# Reading a nanobody interface on a PadR regulator

The target is a PadR N-terminal domain-containing transcription regulator from Lactobacillaceae: MAIQMSSELLDGCVLAVLDQEDYYGYALTQRIQATISVSESTLYPVLRRLKNNQFVTTYDQPYQGRNRRYYQITAQGRDELTRIRQDWVIFQANIDALLKER

The starting nanobody is: QVQLVESGGGLVQAGGTLKLSCAASGSISKFHMMAWYRQAPGKQRELVASIRSDGYAYYADSVKGRFTISKDNAENTLYLRMNSLKPEDTAVYYCKARYTPGPDAPAYWGQGTQVTVSS

Predicted structure:
């Protein structure tokens, strides 16, 4: 990828997915990878950071005889997502002003 | 085995208001999530709004500010209040419920109720 994805944008992508629904780790990884090109080695630190900052929490729930660990966005995580979305709007507009012709 | 039955659809002029109901045959307090989806002719079914067991509500951008999802655990009923209706809101609206989280969890669906918004 010629243009690097910032950690802040990756945080926002994960939070945006979790804003719609709780995901267990494998399903979350697949959902993100369906949209953007990132590795599992890039995503696991993102999940750890989001949990450490209390933007997500986890809980265990059985599925087909096995426990799955689900990630759930917190109220703090929703506030962070809002901030990231606002910053993205400004960032995108600034970049477009320089990159877009006319 | 839970049955979901939608009602409250109909024909309404643009700018109008409708309130959809989804009656469940059992307790809704145990569902992890309930939701309203819609399907317009020739389009795929899309999420309109959802409400989690903790009360957190999600809205699609196209309906945010106009629609309100709510539930009444005592009446085992999910609601969708639709204000400022537009012709683009015309669709069959479906109720969905799930006991467990995750995109692959099994779900219960209602039969749907038609909403038609005329200009």
């Amino acid at each position: 990828m010629a243009i690097q994805m910032s950690s802040e944008l990756l945080d926002g992508c994960v939070l945006a997915v979790l804003d719609q629904e709780d995901y267990y780790g494998y399903a979350l990884t697949q959902r993100i990878q369906a949209t953007i090109s990132v590795s599992e080695s890039t995503l696991y630190p993102v999940l750890r950071r989001l949990k450490n900052n209390q933007f997500v929490t986890t809980y265990d729930q059985p599925y087909q005889g096995r426990n799955r660990r689900y990630y759930q966005i917190t109220a703090q995580g929703r506030d962070e997502l809002t901030r990231i979305r606002q910053d993205w709007v400004i960032f995108q507009a600034n970049i477009d002003a320089l990159l877009k012709e006319r | 085995q839970v049955q979901l039955v939608e009602s409250g659809g109909g024909l309404v002029q643009a700018g109008g208001t409708l309130k959809l109901s989804c009656a469940a045959s059992g307790s809704i307090s145990k569902f992890h999530m309930m939701a309203w989806y819609r399907q317009a002719p020739g389009k795929q079914r899309e999420l309109v709004a959802s409400i989690r067991s903790d009360g957190y509500a999600y809205y699609a951008d196209s309906v945010k500010g106009r629609f309100t999802i709510s539930k009444d655990n005592a009446e085992n009923t999910l609601y969708l209040r639709m204000n400022s209706l537009k012709p683009e809101d015309t669709a069959v609206y479906y109720c969905k419920a799930r006991y467990t989280p995750g995109p692959d969890a099994p779900a219960y669906w209602g039969q749907g109720t038609q909403v038609t918004v005329s200009s």

Numbering is sequential along each chain, not by an antibody scheme. The target site includes Leu18 to Tyr24, which run from a helix into a loop, strand residues between Tyr59 and Ile73, and helical Arg78.

All structures and binding effects here are computed, not measured. The starting nanobody has no reliably predicted position on the target. Each mutant is built from, and compared with, the best design so far.

## Asp54Asn

What happens when an acid in CDR2 becomes an amide? The mutant ranks far better and becomes the best design so far. The nanobody now has a defined pose, with Asn54 hydrogen bonding to the target's Gln72. Shedding a negative charge may suit a site that already holds several acids.

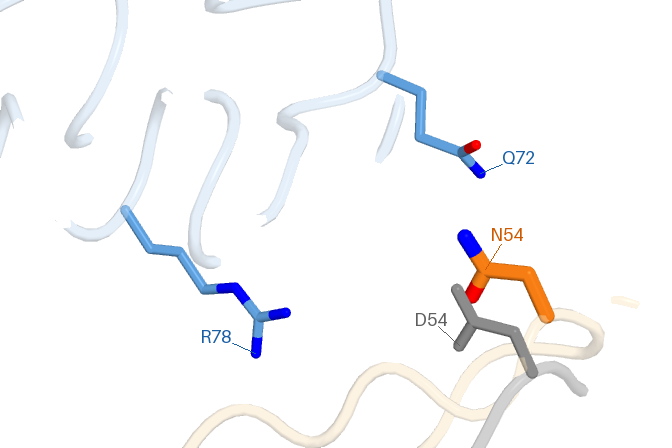
Asp54Asn near the target's Gln72 and Arg78, with the old side chain gray, the new one orange and target residues blue. Dashes in these pictures mark polar contacts in a single prediction; the description keeps to bonds found in a majority of the models.

## Tyr56Glu

Can glutamate replace a CDR2 tyrosine? It is computed to be strongly unfavorable. Tyr56 lies against the target's Ile73 and Arg78, and with Glu56 no dependable pose remains. An acid could in principle pair with arginine, but the ring's broad surface seems to matter more.

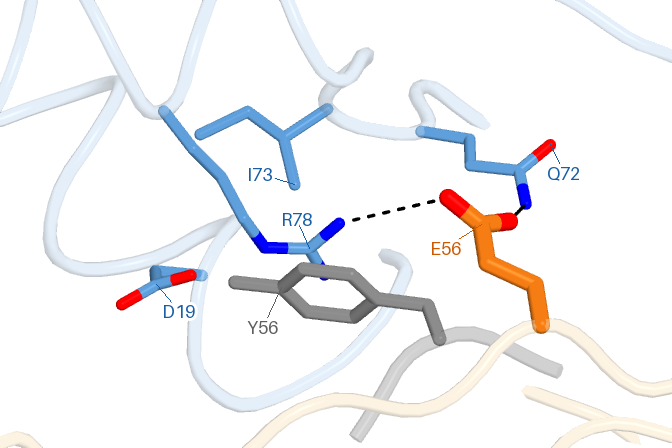
Tyr56Glu with the target's Asp19, Gln72, Ile73 and Arg78.

## Arg98Ser/Asp104Glu

What if CDR3 loses an arginine and lengthens an acid? The ranking hardly moves, and neither substitution is kept. Salt bridges from Arg98 to the target's Glu21 and from Asp104 to its Arg68 disappear, as do contacts with its Tyr24 and Ala27. The binder's Met33 and Gly102 pick up Glu21, perhaps compensating.

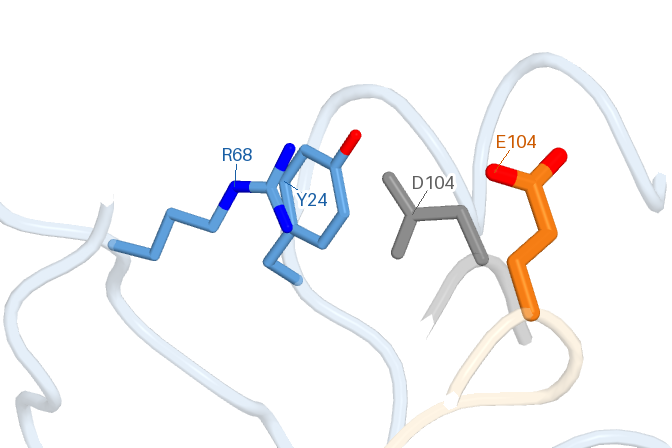
Asp104Glu with the target's Tyr24 and Arg68.

## Tyr56Asn

How does a small, neutral side chain fare at position 56? This mutant ranks worse. Asn56 still rests on the target's Arg78 but misses Ile73, suggesting that the ring's reach is useful.

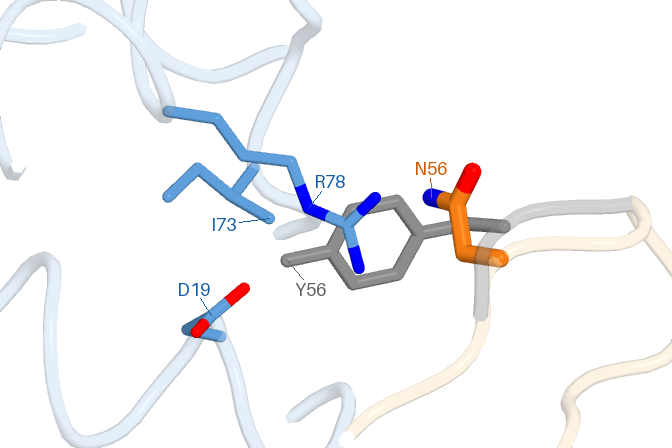
Tyr56Asn with the target's Asp19, Ile73 and Arg78.

## Arg52Glu/Tyr56Phe

What follows from reversing a CDR2 charge while removing a hydroxyl nearby? The mutant is expected to be a much weaker binder, with no settled pose. Arg52 normally hydrogen bonds to the backbone of the target's Leu18 and Asp19 and forms a salt bridge with its Asp22. Glutamate would probably be repelled there, though Phe56 may share the blame.

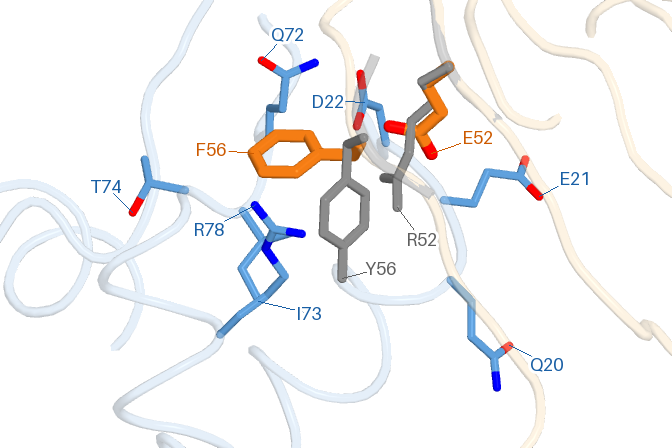
Arg52Glu/Tyr56Phe overlaid on the earlier design's pose, near the target's Glu21, Asp22, Ile73 and Arg78.

## Pro103Ser

Does serine work in place of a CDR3 proline? The substitution is computed to be unfavorable. Pro103 nestles against the target's Tyr23 and Ala27, whereas Ser103 only grazes its Glu21 and Tyr23. The binder's Asp104 also stops packing on target Tyr24, so proline plausibly shapes the loop as well as supplying nonpolar surface.

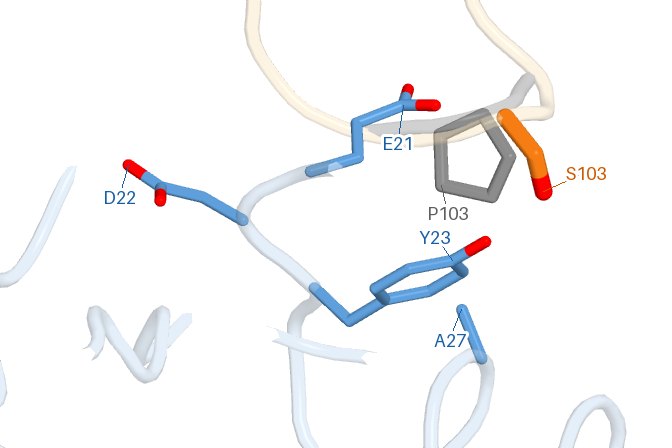
Pro103Ser with the target's Glu21, Asp22, Tyr23 and Ala27.

## Met33Ile/Thr100Leu

What do branched hydrocarbon side chains do in CDR1 and CDR3? The pair ranks better, and both are carried forward. Ile33 brushes the target's Gln20 and Glu21, where methionine made no lasting contact. Leu100 exchanges threonine's faint touch on target Gln61 for packing on target Tyr63. Leucine suits an aromatic neighbor, but either substitution could be responsible.

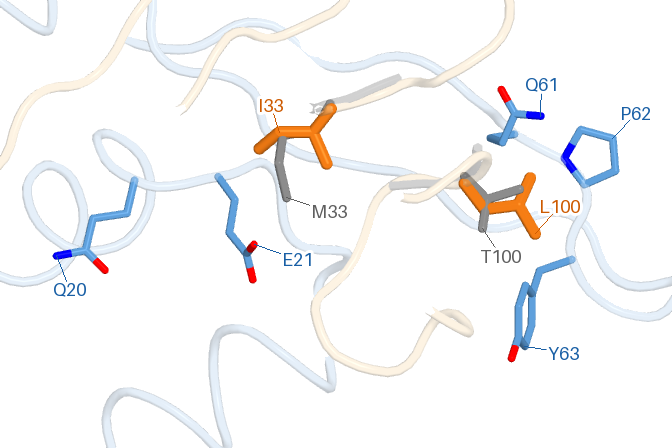
Met33Ile/Thr100Leu with the target's Gln20, Glu21, Gln61 and Tyr63.

## Arg52Ser/Asp104Glu

How do serine in CDR2 and glutamate in CDR3 combine? They rank far worse, and the model cannot place the nanobody reliably. Serine lacks the length and charge that let Arg52 engage the target's Leu18, Asp19, Glu21 and Asp22. Glu104 was tolerated in an earlier pairing, so position 52 is the likelier cause.

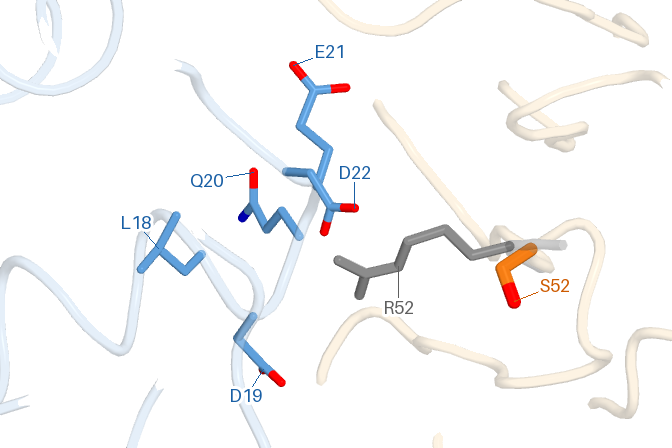
Arg52Ser overlaid on the earlier design's pose, beside the target's Leu18 to Asp22.

## Arg52His/Arg98Tyr

Can rings stand in for two arginines, in CDR2 and CDR3? The exchange is computed to be highly unfavorable, leaving the pose uncertain. It removes the partners of the target's Asp22 and Glu21 together. Histidine, shorter and mostly neutral, is probably a poor mimic of Arg52.

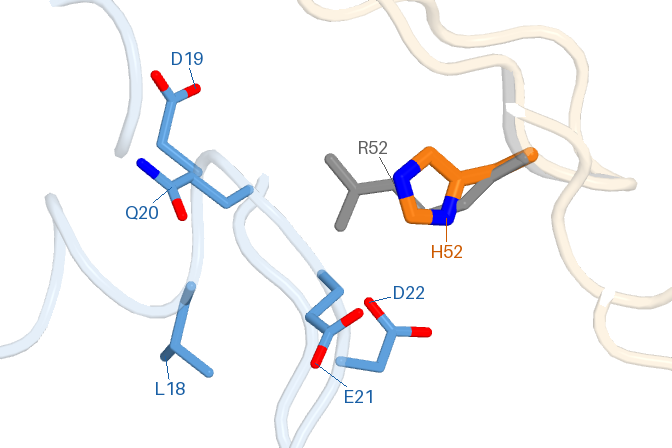
Arg52His overlaid on the earlier design's pose, beside the target's Leu18 to Asp22.

## Ala57Ile/Arg98Lys

What about more bulk in CDR2 and a different base in CDR3? This mutant is expected to be a stronger binder and becomes the best design so far. Lys98 preserves the salt bridge to the target's Glu21. Ile57 makes a backbone hydrogen bond to target Arg78 that Ala57 lacked. Its branched side chain might steady the backbone, though its effect is not isolated.

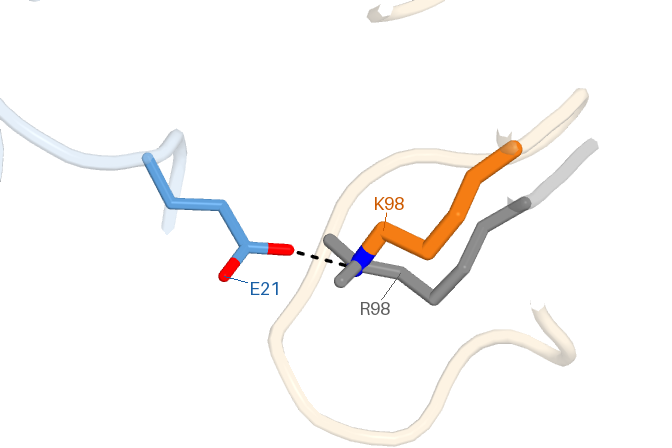
Arg98Lys with the target's Glu21.

## Lys98Arg/Asp104Pro

What if CDR3 regains its arginine and takes another proline? The result ranks worse. Position 98 still pairs with the target's Glu21. Pro104 packs on the target's Tyr63 and Arg68 but gives up aspartate's hydrogen bond to Tyr24 and salt bridge to Arg68. The binder's Tyr56 and Gly102 also lose hydrogen bonds, and new contacts from its Lys96, Pro101 and Ala105 apparently fall short of compensating.

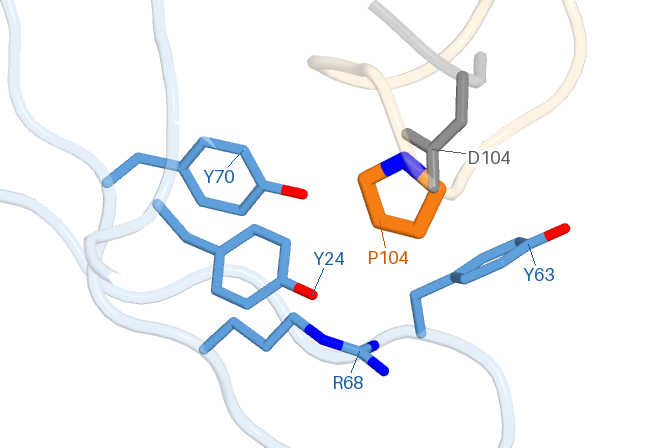
Asp104Pro with the target's Tyr24, Tyr63, Arg68 and Tyr70.

## Tyr56Trp/Tyr58Phe

Are other aromatics interchangeable with two CDR2 tyrosines? This combination ranks far worse. In the best design so far, Tyr56 hydrogen bonds to the target's Asp19 and Arg78, and Tyr58 to its Gln20. Both new rings still pack, but these bonds vanish, pointing to the hydroxyls. The binder's Asn54 also loses its bond to target Gln72, and its Arg52 sits near the like-charged target Arg78.

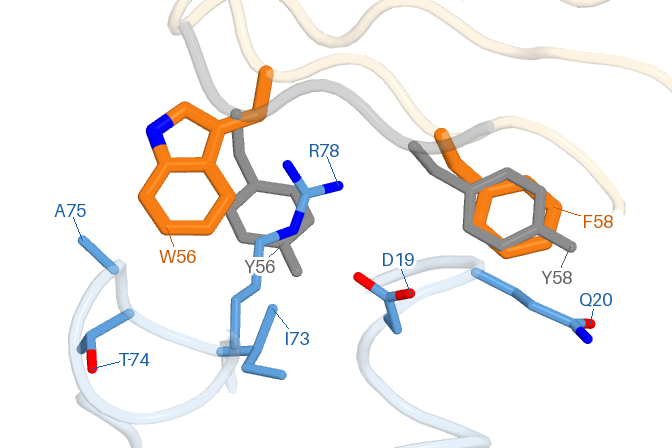
Tyr56Trp/Tyr58Phe with the target's Asp19, Gln20, Ile73 and Arg78.

## Arg52Tyr

How does tyrosine alone do at position 52? A much weaker binder is expected, and no clear pose emerges. This single substitution shows how much the model depends on Arg52. A neutral ring presumably cannot both pair with the target's Asp22 and donate hydrogen bonds to the backbone of its Leu18 and Asp19.

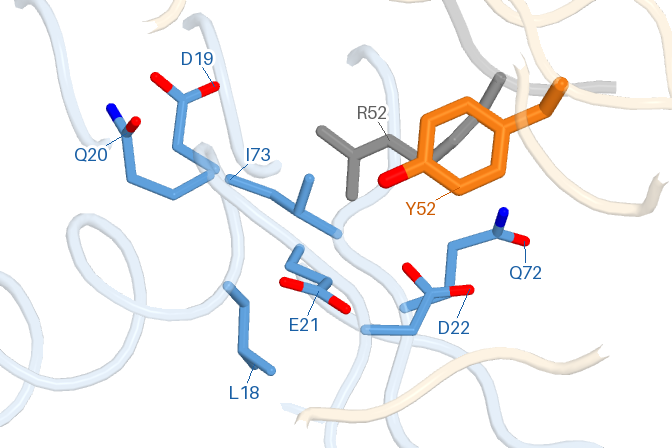
Arg52Tyr overlaid on the earlier design's pose, near the target's Leu18 to Asp22, Gln72 and Ile73.

## Ile33Arg/Lys98Ser

What happens when a positive charge moves from CDR3 to CDR1? The computed effect is about neutral, so the best design so far stays. Ser98 drops the salt bridge to the target's Glu21. Arg33, however, packs on that glutamate and hydrogen bonds to the backbone of target Gln20, while Leu100 gains packing on target Gln61. The gains may offset the loss.

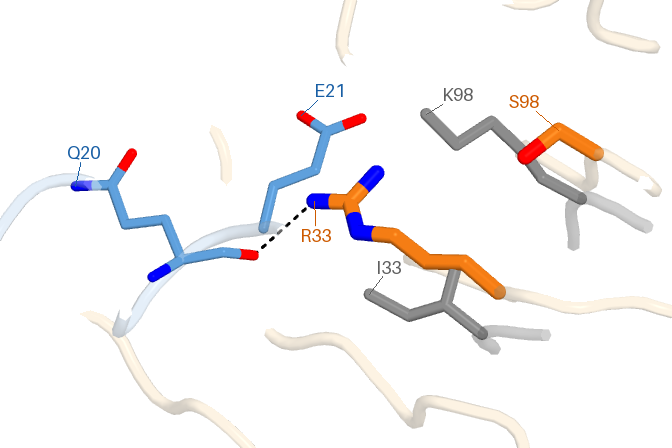
Ile33Arg/Lys98Ser with the target's Gln20 and Glu21.

## Tyr56Phe/Ile57Tyr

And if tyrosine shifts one place along CDR2, leaving phenylalanine behind? The mutant ranks worse. Tyr57 keeps the backbone bond to the target's Arg78. Phe56 packs on the target's Ile73 to Ala75 and Arg78 but cannot hydrogen bond to Asp19 or Arg78, again implicating the hydroxyl. The binder's His32 also loses its bond to target Asp22.

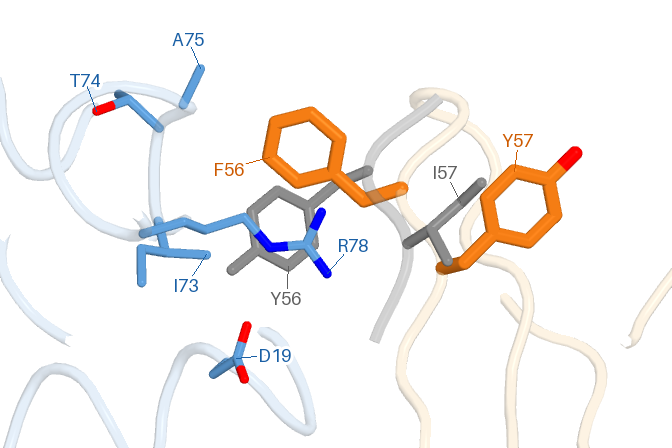
Tyr56Phe/Ile57Tyr with the target's Asp19, Ile73, Thr74, Ala75 and Arg78.

## Tyr56Trp/Lys98Asp

How does a larger CDR2 ring fare alongside an acid in CDR3? The pair is computed to be very unfavorable, with no trustworthy pose. Trp56 removes the hydroxyl, and Asp98 puts a negative charge where lysine paired with the target's Glu21. An earlier Trp56 mutant kept a pose, so repulsion may add to the damage.

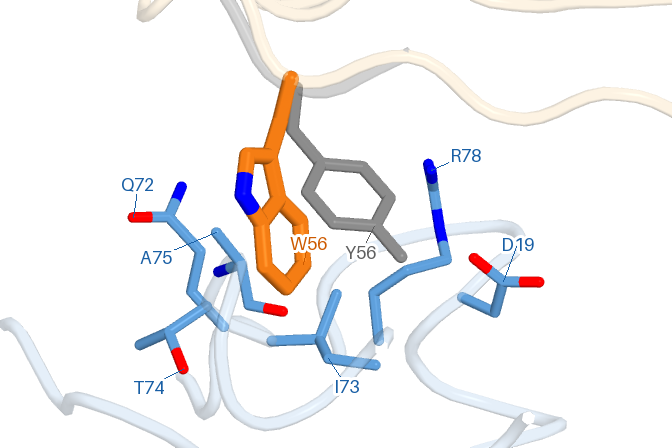
Tyr56Trp overlaid on the earlier design's pose, near the target's Asp19, Ile73 and Arg78.

## Arg52Leu/Gly102Asp

What do leucine in CDR2 and aspartate in CDR3 bring? They rank far worse, and the placement becomes unreliable. Leucine cannot make Arg52's polar contacts. Gly102 normally bonds backbone to backbone with the target's Asp22, so an acid here could add repulsion, although the two effects cannot be separated.

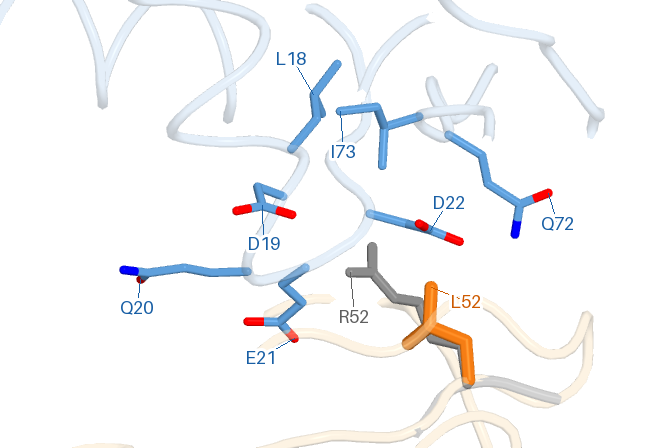
Arg52Leu overlaid on the earlier design's pose, near the target's Leu18 to Asp22, Gln72 and Ile73.

## The resulting design

The best design overall carries Met33Ile/Asp54Asn/Ala57Ile/Arg98Lys/Thr100Leu. It ranks far better than the start, and its interface is predicted with confidence.

Its sequence is: QVQLVESGGGLVQAGGTLKLSCAASGSISKFHIMAWYRQAPGKQRELVASIRSNGYIYYADSVKGRFTISKDNAENTLYLRMNSLKPEDTAVYYCKAKYLPGPDAPAYWGQGTQVTVSS

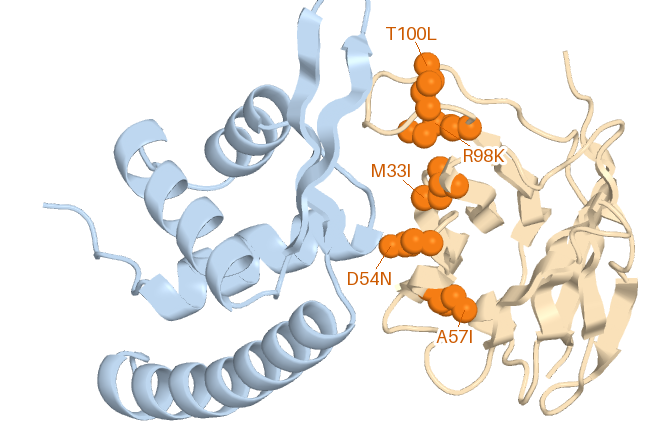
The final complex, with the target pale blue, the binder pale orange and side chains that differ from the start as orange spheres.

## What the predictions favor

The predictions favor an interface carried by CDR2. Position 52 calls for arginine, facing the target's Leu18 to Asp22, as every mutant replacing it loses its pose. Position 54 prefers asparagine to aspartate beside target Gln72. Position 56 suits tyrosine, with a ring for the target's Ile73 and Arg78 and a hydroxyl for its Asp19 and Arg78. Tyr58 seems worth keeping for target Gln20, though it was never changed alone.

In CDR3, proline is favored at 103, against the target's Tyr23 and Ala27. The salt bridges from Lys98 and Asp104 look more negotiable, since their loss can be tolerated when other contacts form. Ile33, Ile57, Lys98 and Leu100 earn their places only as members of pairs.

The modelled results argue against acids at binder positions 52, 54 and 56, and less directly at 98 and 102. They also discourage trading the CDR2 tyrosines for rings that pack without making the same hydrogen bonds.